Q: A tryptophan on a helix stands out at this site on the target, the conserved region of peptidase S26 from Alphaproteobacteria. The binder is a 119-residue nanobody, and numbering runs sequentially along each chain, not by an antibody scheme.

The target is: MKIFPLMFLSCGALASTSFVHREPLVVWNASASVPIGLYAVQPIGDLAVTDLVVARPPAPLADWLTERHYLPKGAPLIKRVAALPGQKICRDGLAVSVDGIVMTQAREQDHADRPLPVWSGCFVLLPGEAFLLNWNEAASLDGRYFGAFPIEGVVGRAAPLWTREDD

The starting binder is: EVQLVESGGGVVQPGGSLRLSCAASGFDFGLLYMYWYRQAAGIERELIASIKGKDDIKYVDSVKGRFTISRDNSENTMYLQMNSLRAEDTGLYYCAARGFSREGEDPYWGQGTLVTVSS

How do they meet?

A: The structures and changes in binding described here all come from computation, not measurement. That tryptophan is the target's Trp64. In the binder's CDR1 loop, Asp28 rests against it and hydrogen-bonds to it, Leu31 lies among target Leu61, Trp64, Pro117 and Phe146, and Tyr33 meets target Pro60. Binder Lys54 in CDR2 forms a backbone hydrogen bond with target Asp63, and framework Asn73 hydrogen-bonds to target Glu67.

In CDR3, Phe100 covers target Pro58, Pro60, Leu61 and Phe146, and Ser101 touches target Ala148. Binder Arg102 forms a salt bridge with target Glu129, while binder Glu103 sits near the like charge of target Glu152.

Q: Does p.Gly53Arg, in CDR2, make this binder stickier to the target?

A: No, it is predicted to be far less sticky than the start. The glycine only grazes target Ala59, Pro60 and Asp63, and with arginine the binder cannot be placed reliably. A long side chain may have no room against the start of that helix.

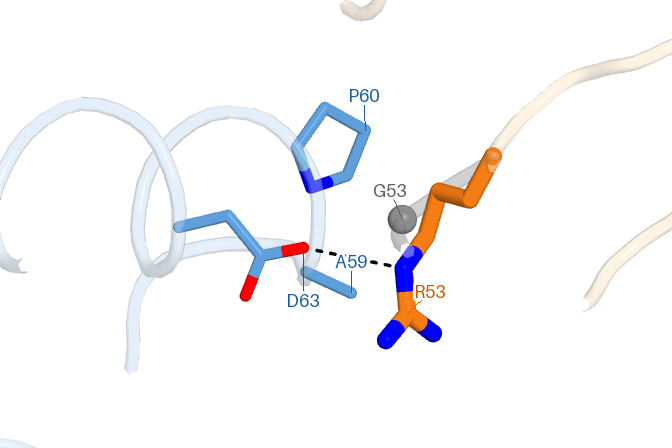
The binder's p.Gly53Arg is shown with the old residue in gray, the new in orange, and target Ala59, Pro60 and Asp63 in blue. Only one of the repeated predictions is pictured each time, with dashes for its possible hydrogen bonds; the text follows the consensus of the predictions, so the two can differ.

Q: How is the thermodynamic favourability of binding affected by p.Gly53Val?

A: It drops sharply in the prediction, so the starting design stays. Glycine's light contact again gives way to an uncertain binding arrangement. Since valine is modest in size and uncharged, the likelier problem for both replacements is crowding, or a backbone shape that suits glycine.

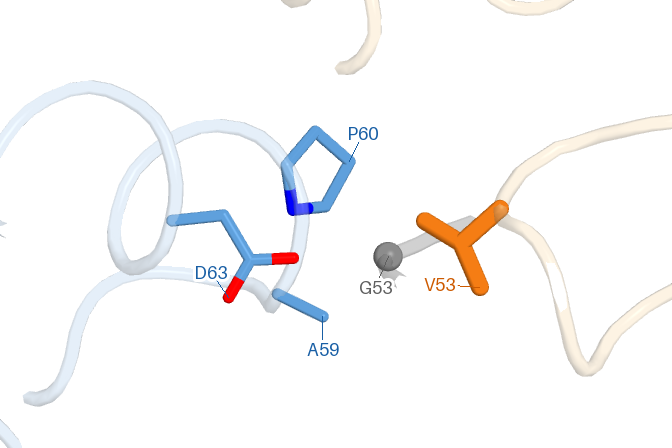
Binder mutation p.Gly53Val appears beside target Ala59, Pro60 and Asp63.

Q: Say what p.Gly104Ser, in CDR3, does to the interaction with the target.

A: Nothing notable; the modelled interaction holds, and the mutation is not kept. Neither residue has a lasting contact with the target. A salt bridge appears elsewhere, between binder Asp55 and target Lys73, without evident benefit.

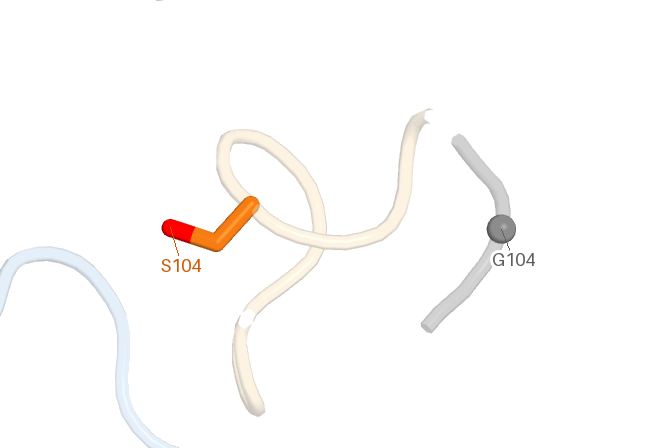
For p.Gly104Ser, the old binder is laid onto the new pose, with no target residue near enough to draw.

Q: If p.Ser101Gly goes into CDR3, is the complex more or less stable?

A: More stable, by prediction, and this candidate becomes the best design so far. Serine rests against target Ala148, whereas glycine forms a backbone-to-backbone hydrogen bond with it. Removing the side chain probably lets the main chains approach each other. The gain comes even though binder Arg102 loses its salt bridge to target Glu129.

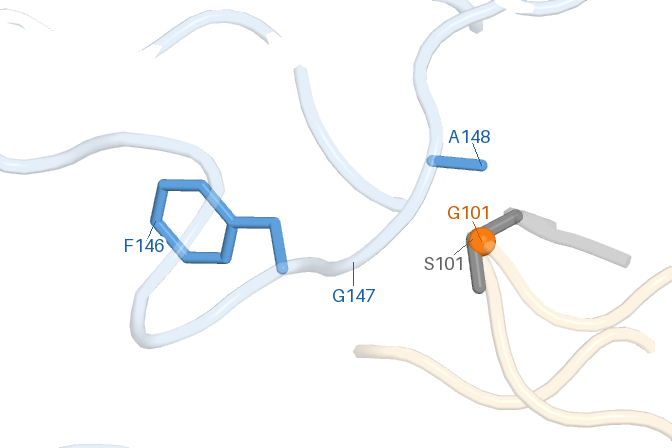
Binder mutation p.Ser101Gly is shown with target Phe146, Gly147 and Ala148.

Q: Which direction does binding move with p.Lys52Glu, in CDR2?

A: Nowhere; computed binding stays level with the best design so far, and lysine remains. Both residues merely brush target Ala59 and Pro60. Those neighbours are uncharged, which may be why reversing the charge matters so little.

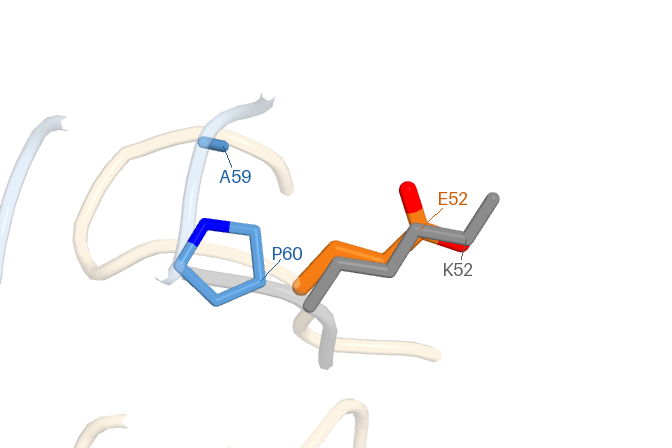
Target Ala59 and Pro60 accompany binder mutation p.Lys52Glu.

Q: Does p.Asp28Glu, in CDR1, make the binder stickier?

A: Yes, it is predicted to be stickier, and Glu28 joins Gly101 in the best design so far. Glutamate keeps aspartate's hydrogen bond and packing with target Trp64 and also reaches target Pro117, although aspartate's salt bridge to target Arg68 is absent from this model. The extra methylene plausibly lets the side chain cover more surface.

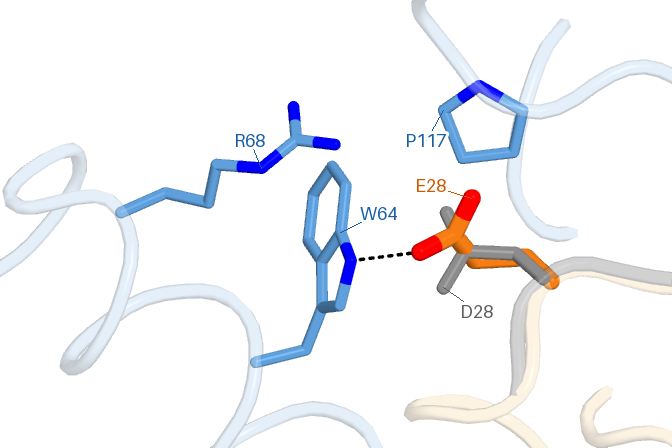
Binder mutation p.Asp28Glu appears among target Trp64, Arg68 and Pro117.

Q: On this updated binder, how does p.Gly104Ser affect the favourability of binding?

A: It is essentially unaffected in the prediction, so glycine stays. Here the glycine skims target Leu126 and serine settles against it, but that small added contact seems to be worth little.

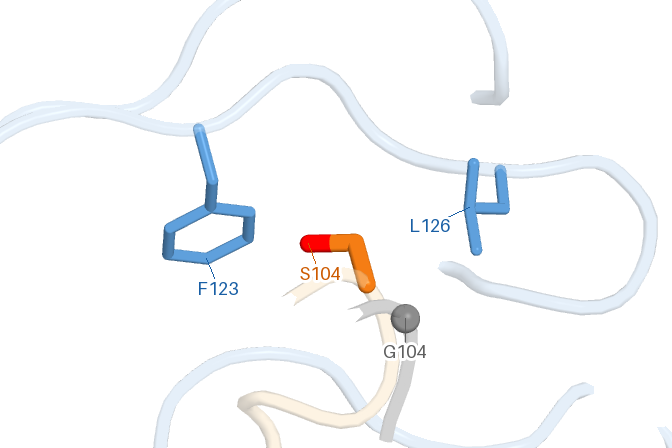
Binder mutation p.Gly104Ser is shown near target Phe123 and Leu126.

Q: What does p.Glu28Arg do to the interaction?

A: It greatly loosens the modelled interaction. The binder shifts, and residue 28 leaves target Trp64 and Pro117 to lie against target Phe123 and form a salt bridge with Glu129. Binder Leu31 loses target Pro117, binder Phe100 loses target Phe146, and binder Gly101 loses its backbone bond to target Ala148. New packing by binder Lys54 and Asn73, against target Asp63 and Trp64 respectively, does not compensate. A positive charge may be unwelcome near target Arg68.

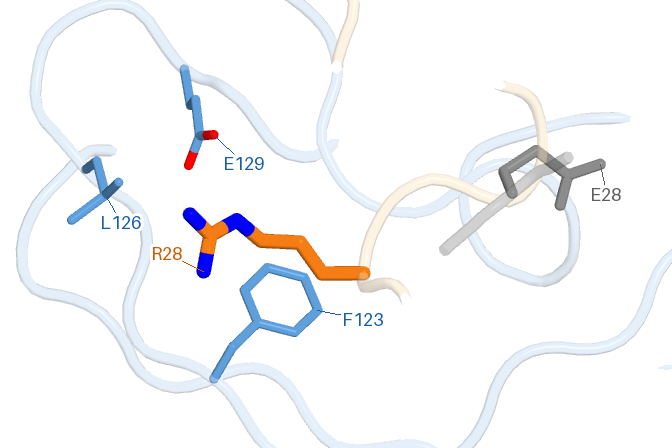
With the old binder laid onto the new pose, p.Glu28Arg appears beside target Phe123, Leu126 and Glu129.

Q: With p.Gly101Asp, is the complex more or less stable?

A: Less stable than the best design so far, as computed. Aspartate presses against target Gly147 and Ala148 and hydrogen-bonds to the latter's backbone, but this replaces the bond between the main chains. Binder Phe100 also loses contact with target Pro150. The side chain seems a poor substitute for close backbone pairing.

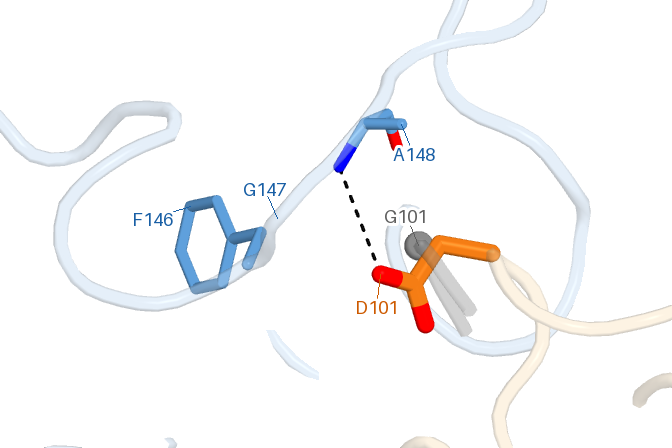
Target Phe146, Gly147 and Ala148 are drawn with binder mutation p.Gly101Asp.

Q: Which way does binding move with p.Gly104Pro?

A: Steeply downward, in the prediction. Glycine hardly touches target Leu126, yet the proline candidate has no dependable placement on the target. Contacts do not explain this. Since serine is tolerated, proline's ring may force CDR3 into an unsuitable shape.

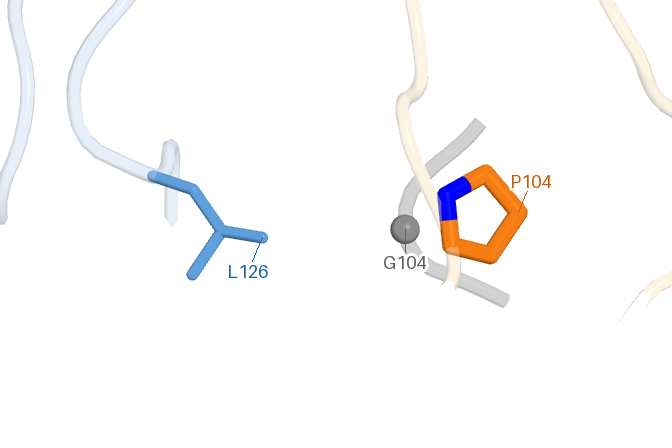
Binder mutation p.Gly104Pro is shown with target Leu126.

Q: Does p.Phe100Trp, in CDR3, make the binder stickier?

A: No, it is expected to be much less sticky. Tryptophan keeps phenylalanine's contacts with target Pro58, Pro60, Leu61, Phe146 and Pro150, adds Phe149, and hydrogen-bonds to the backbone of Phe146. Elsewhere, binder Glu28 loses target Pro117. These contacts hardly account for so large a drop; perhaps the bigger ring fits only with strain.

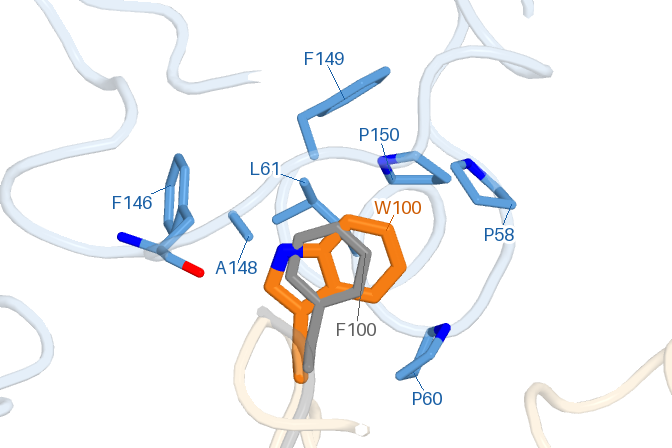
Binder mutation p.Phe100Trp appears among target Pro58, Pro60, Leu61, Phe146, Ala148, Phe149 and Pro150.

Q: What happens to the favourability of binding with p.Leu31Phe, in CDR1?

A: Predicted favourability goes down. The ring keeps leucine's contacts with target Leu61, Trp64 and Pro117 and adds Phe146. However, binder Glu28 stops packing against target Trp64, and binder Gly101 loses its backbone bond to target Ala148. Binder Arg102 regains its salt bridge to target Glu129, while binder Glu103 nears the like-charged target Glu152. The rigid ring may nudge other contacts out of place.

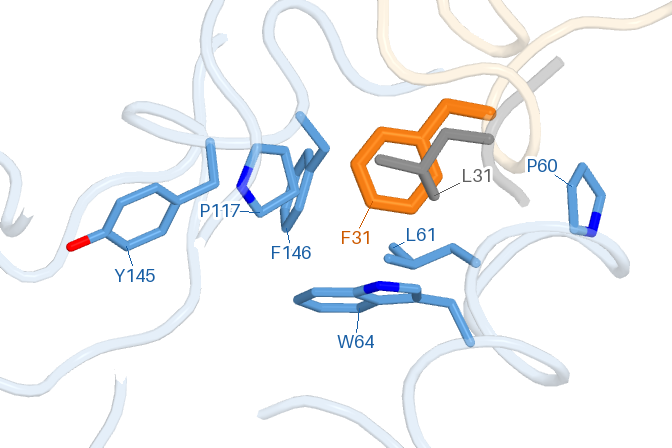
Binder mutation p.Leu31Phe is shown with target Pro60, Leu61, Trp64, Pro117, Tyr145 and Phe146.

Q: Say what p.Glu28Lys does to the interaction.

A: It loosens the computed interaction severely. The binder moves, and lysine lands on target Gly147, away from Trp64 and Pro117. Binder Leu31 loses target Trp64, binder Phe100 loses target Phe146, and the backbone bond to target Ala148 breaks. Binder Lys54 gains packing with target Asp63, and binder Arg102 a salt bridge to target Glu129. The resemblance to arginine suggests that position 28 disfavours long, positive side chains.

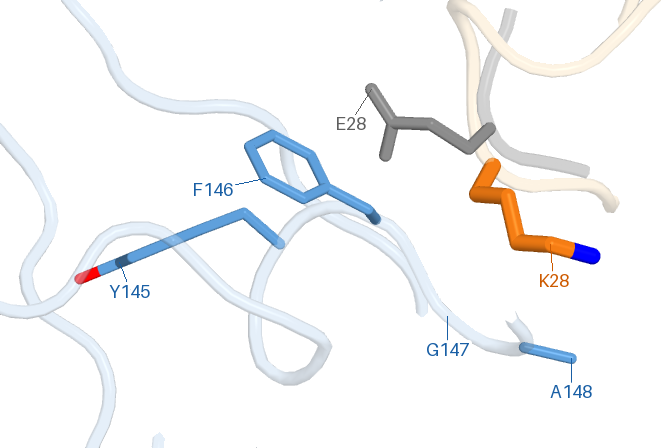
With the old binder laid onto the new pose, p.Glu28Lys appears beside target Tyr145, Phe146, Gly147 and Ala148.

Q: If p.Gly99Arg goes into CDR3, is the complex more or less stable?

A: It is predicted to be more stable, so Arg99 joins Glu28 and Gly101 in the best design so far. Glycine makes no consistent target contact, arginine only grazes target Trp119, and binder Phe100 loses target Pro150. The contacts leave the gain unexplained, though replacing a flexible glycine might steady the loop.

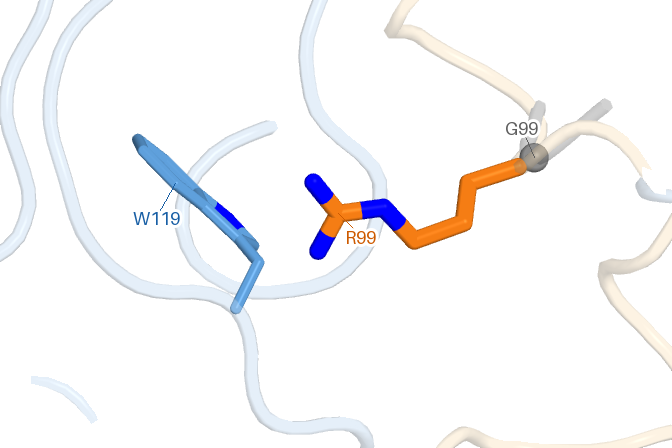
Binder mutation p.Gly99Arg is shown near target Trp119.

Q: In which direction does p.Glu103Thr, also in CDR3, move binding?

A: Predicted binding stays flat, and glutamate is retained. It makes only faint contact with target Glu129, whereas threonine hydrogen-bonds to that residue. The new bond may do little more than replace bonds to water.

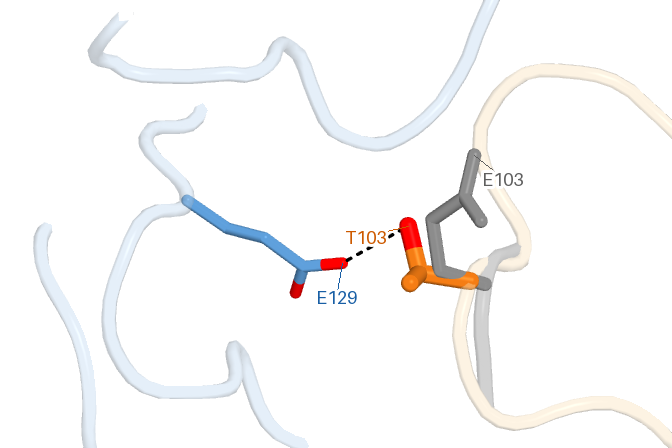
Target Glu129 is drawn beside binder mutation p.Glu103Thr.

Q: Is the binder stickier with p.Gly101Tyr?

A: No, far less sticky, as modelled. Tyrosine spreads over target Glu129, Ala148, Phe149 and Pro150 but gives up glycine's backbone bond to Ala148. As with serine and aspartate, a side chain here probably obstructs main-chain pairing.

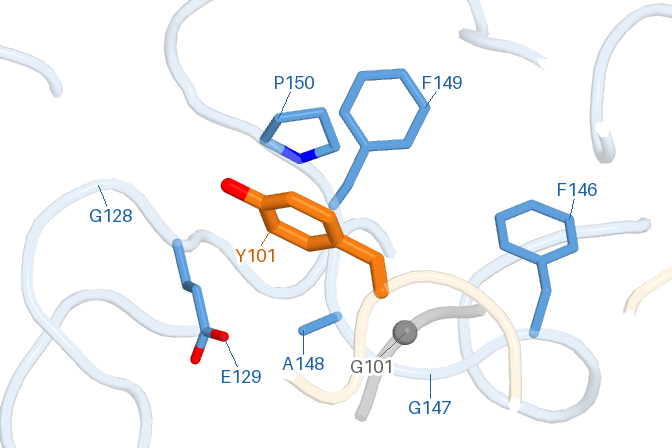
Binder mutation p.Gly101Tyr appears with target residues including Glu129, Ala148, Phe149 and Pro150.

Q: How does p.Leu31Pro affect the thermodynamic favourability of binding?

A: It falls in the prediction. Proline keeps target Leu61 and Trp64 but trades Pro117 for Pro60 and Phe146. Binder Phe100 exchanges target Pro60 for Pro150, and binder Lys54 gains a salt bridge to target Glu67. Taken with phenylalanine, this suggests that leucine's shape matters as well as its nonpolar character.

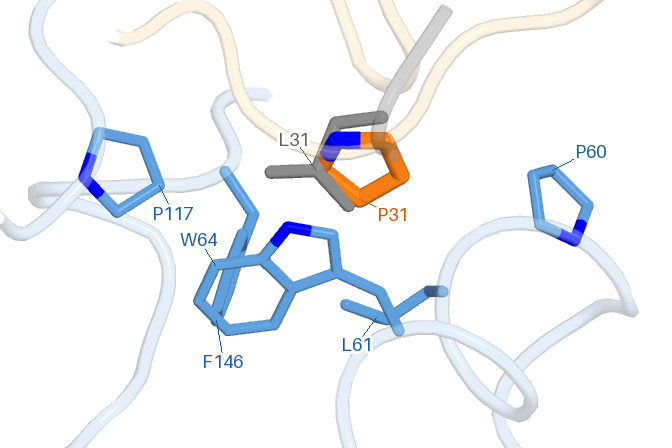
Binder mutation p.Leu31Pro is shown among target Pro60, Leu61, Trp64, Pro117 and Phe146.

Q: What does p.Lys52Leu do to the interaction?

A: Nothing notable; the predicted interaction holds, and lysine stays. Leucine, like lysine, scarcely reaches target Ala59 and Pro60. Positive, negative and nonpolar residues fare alike, so this position appears peripheral.

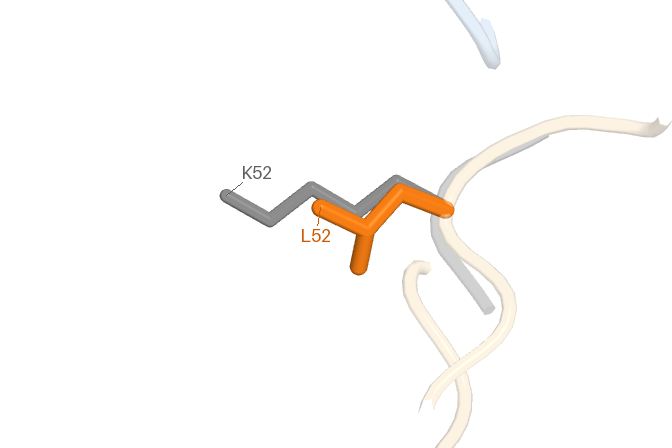
Binder mutation p.Lys52Leu is shown with no target residue close enough to draw.

Q: Which design is best overall?

A: The one carrying p.Asp28Glu, p.Gly99Arg and p.Ser101Gly, which is predicted to bind far better than the start. In its confidently modelled interface, binder Glu28 does form a salt bridge with target Arg68, and binder Arg102 lies against target Phe123.

Its sequence is: EVQLVESGGGVVQPGGSLRLSCAASGFEFGLLYMYWYRQAAGIERELIASIKGKDDIKYVDSVKGRFTISRDNSENTMYLQMNSLRAEDTGLYYCAARRFGREGEDPYWGQGTLVTVSS

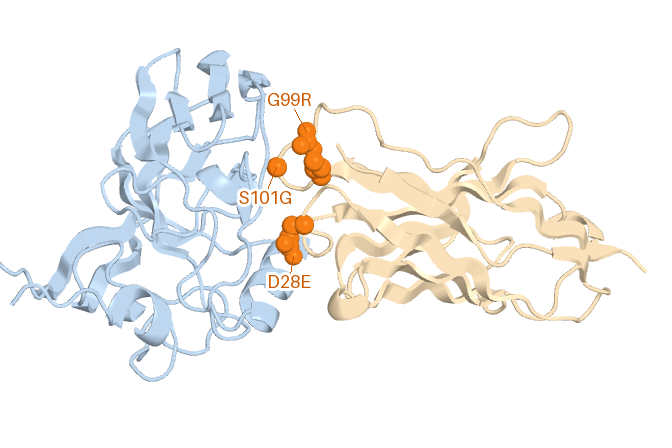
The whole final complex shows the target in pale blue and the binder in pale orange, with side chains that differ from the start as orange spheres.

Q: What does this target want from a binder?

A: The predictions favour a closely fitted nonpolar core, with binder Leu31 against target Leu61, Trp64 and Pro117, and binder Phe100 against target Pro58, Pro60, Leu61 and Phe146. Beside that core, they favour glutamate at binder position 28, reaching target Trp64, Arg68 and Pro117, and glycine at 101, pairing with the backbone of target Ala148. Arginine is preferred to glycine at binder position 99, for uncertain reasons. Binder Tyr33, Lys54 and Asn73 supply further contacts, but alternatives there are untested.

On the binder, the predictions argue against positive charge at 28, phenylalanine or proline at 31, replacing glycine at 53 or 101, tryptophan at 100, and proline at 104. They tolerate the mutations tried at 52 and 103, and serine at 104. Overall, they favour preserving the fit around target Trp64 and the backbone bond to target Ala148 over adding contacts with bulkier rings.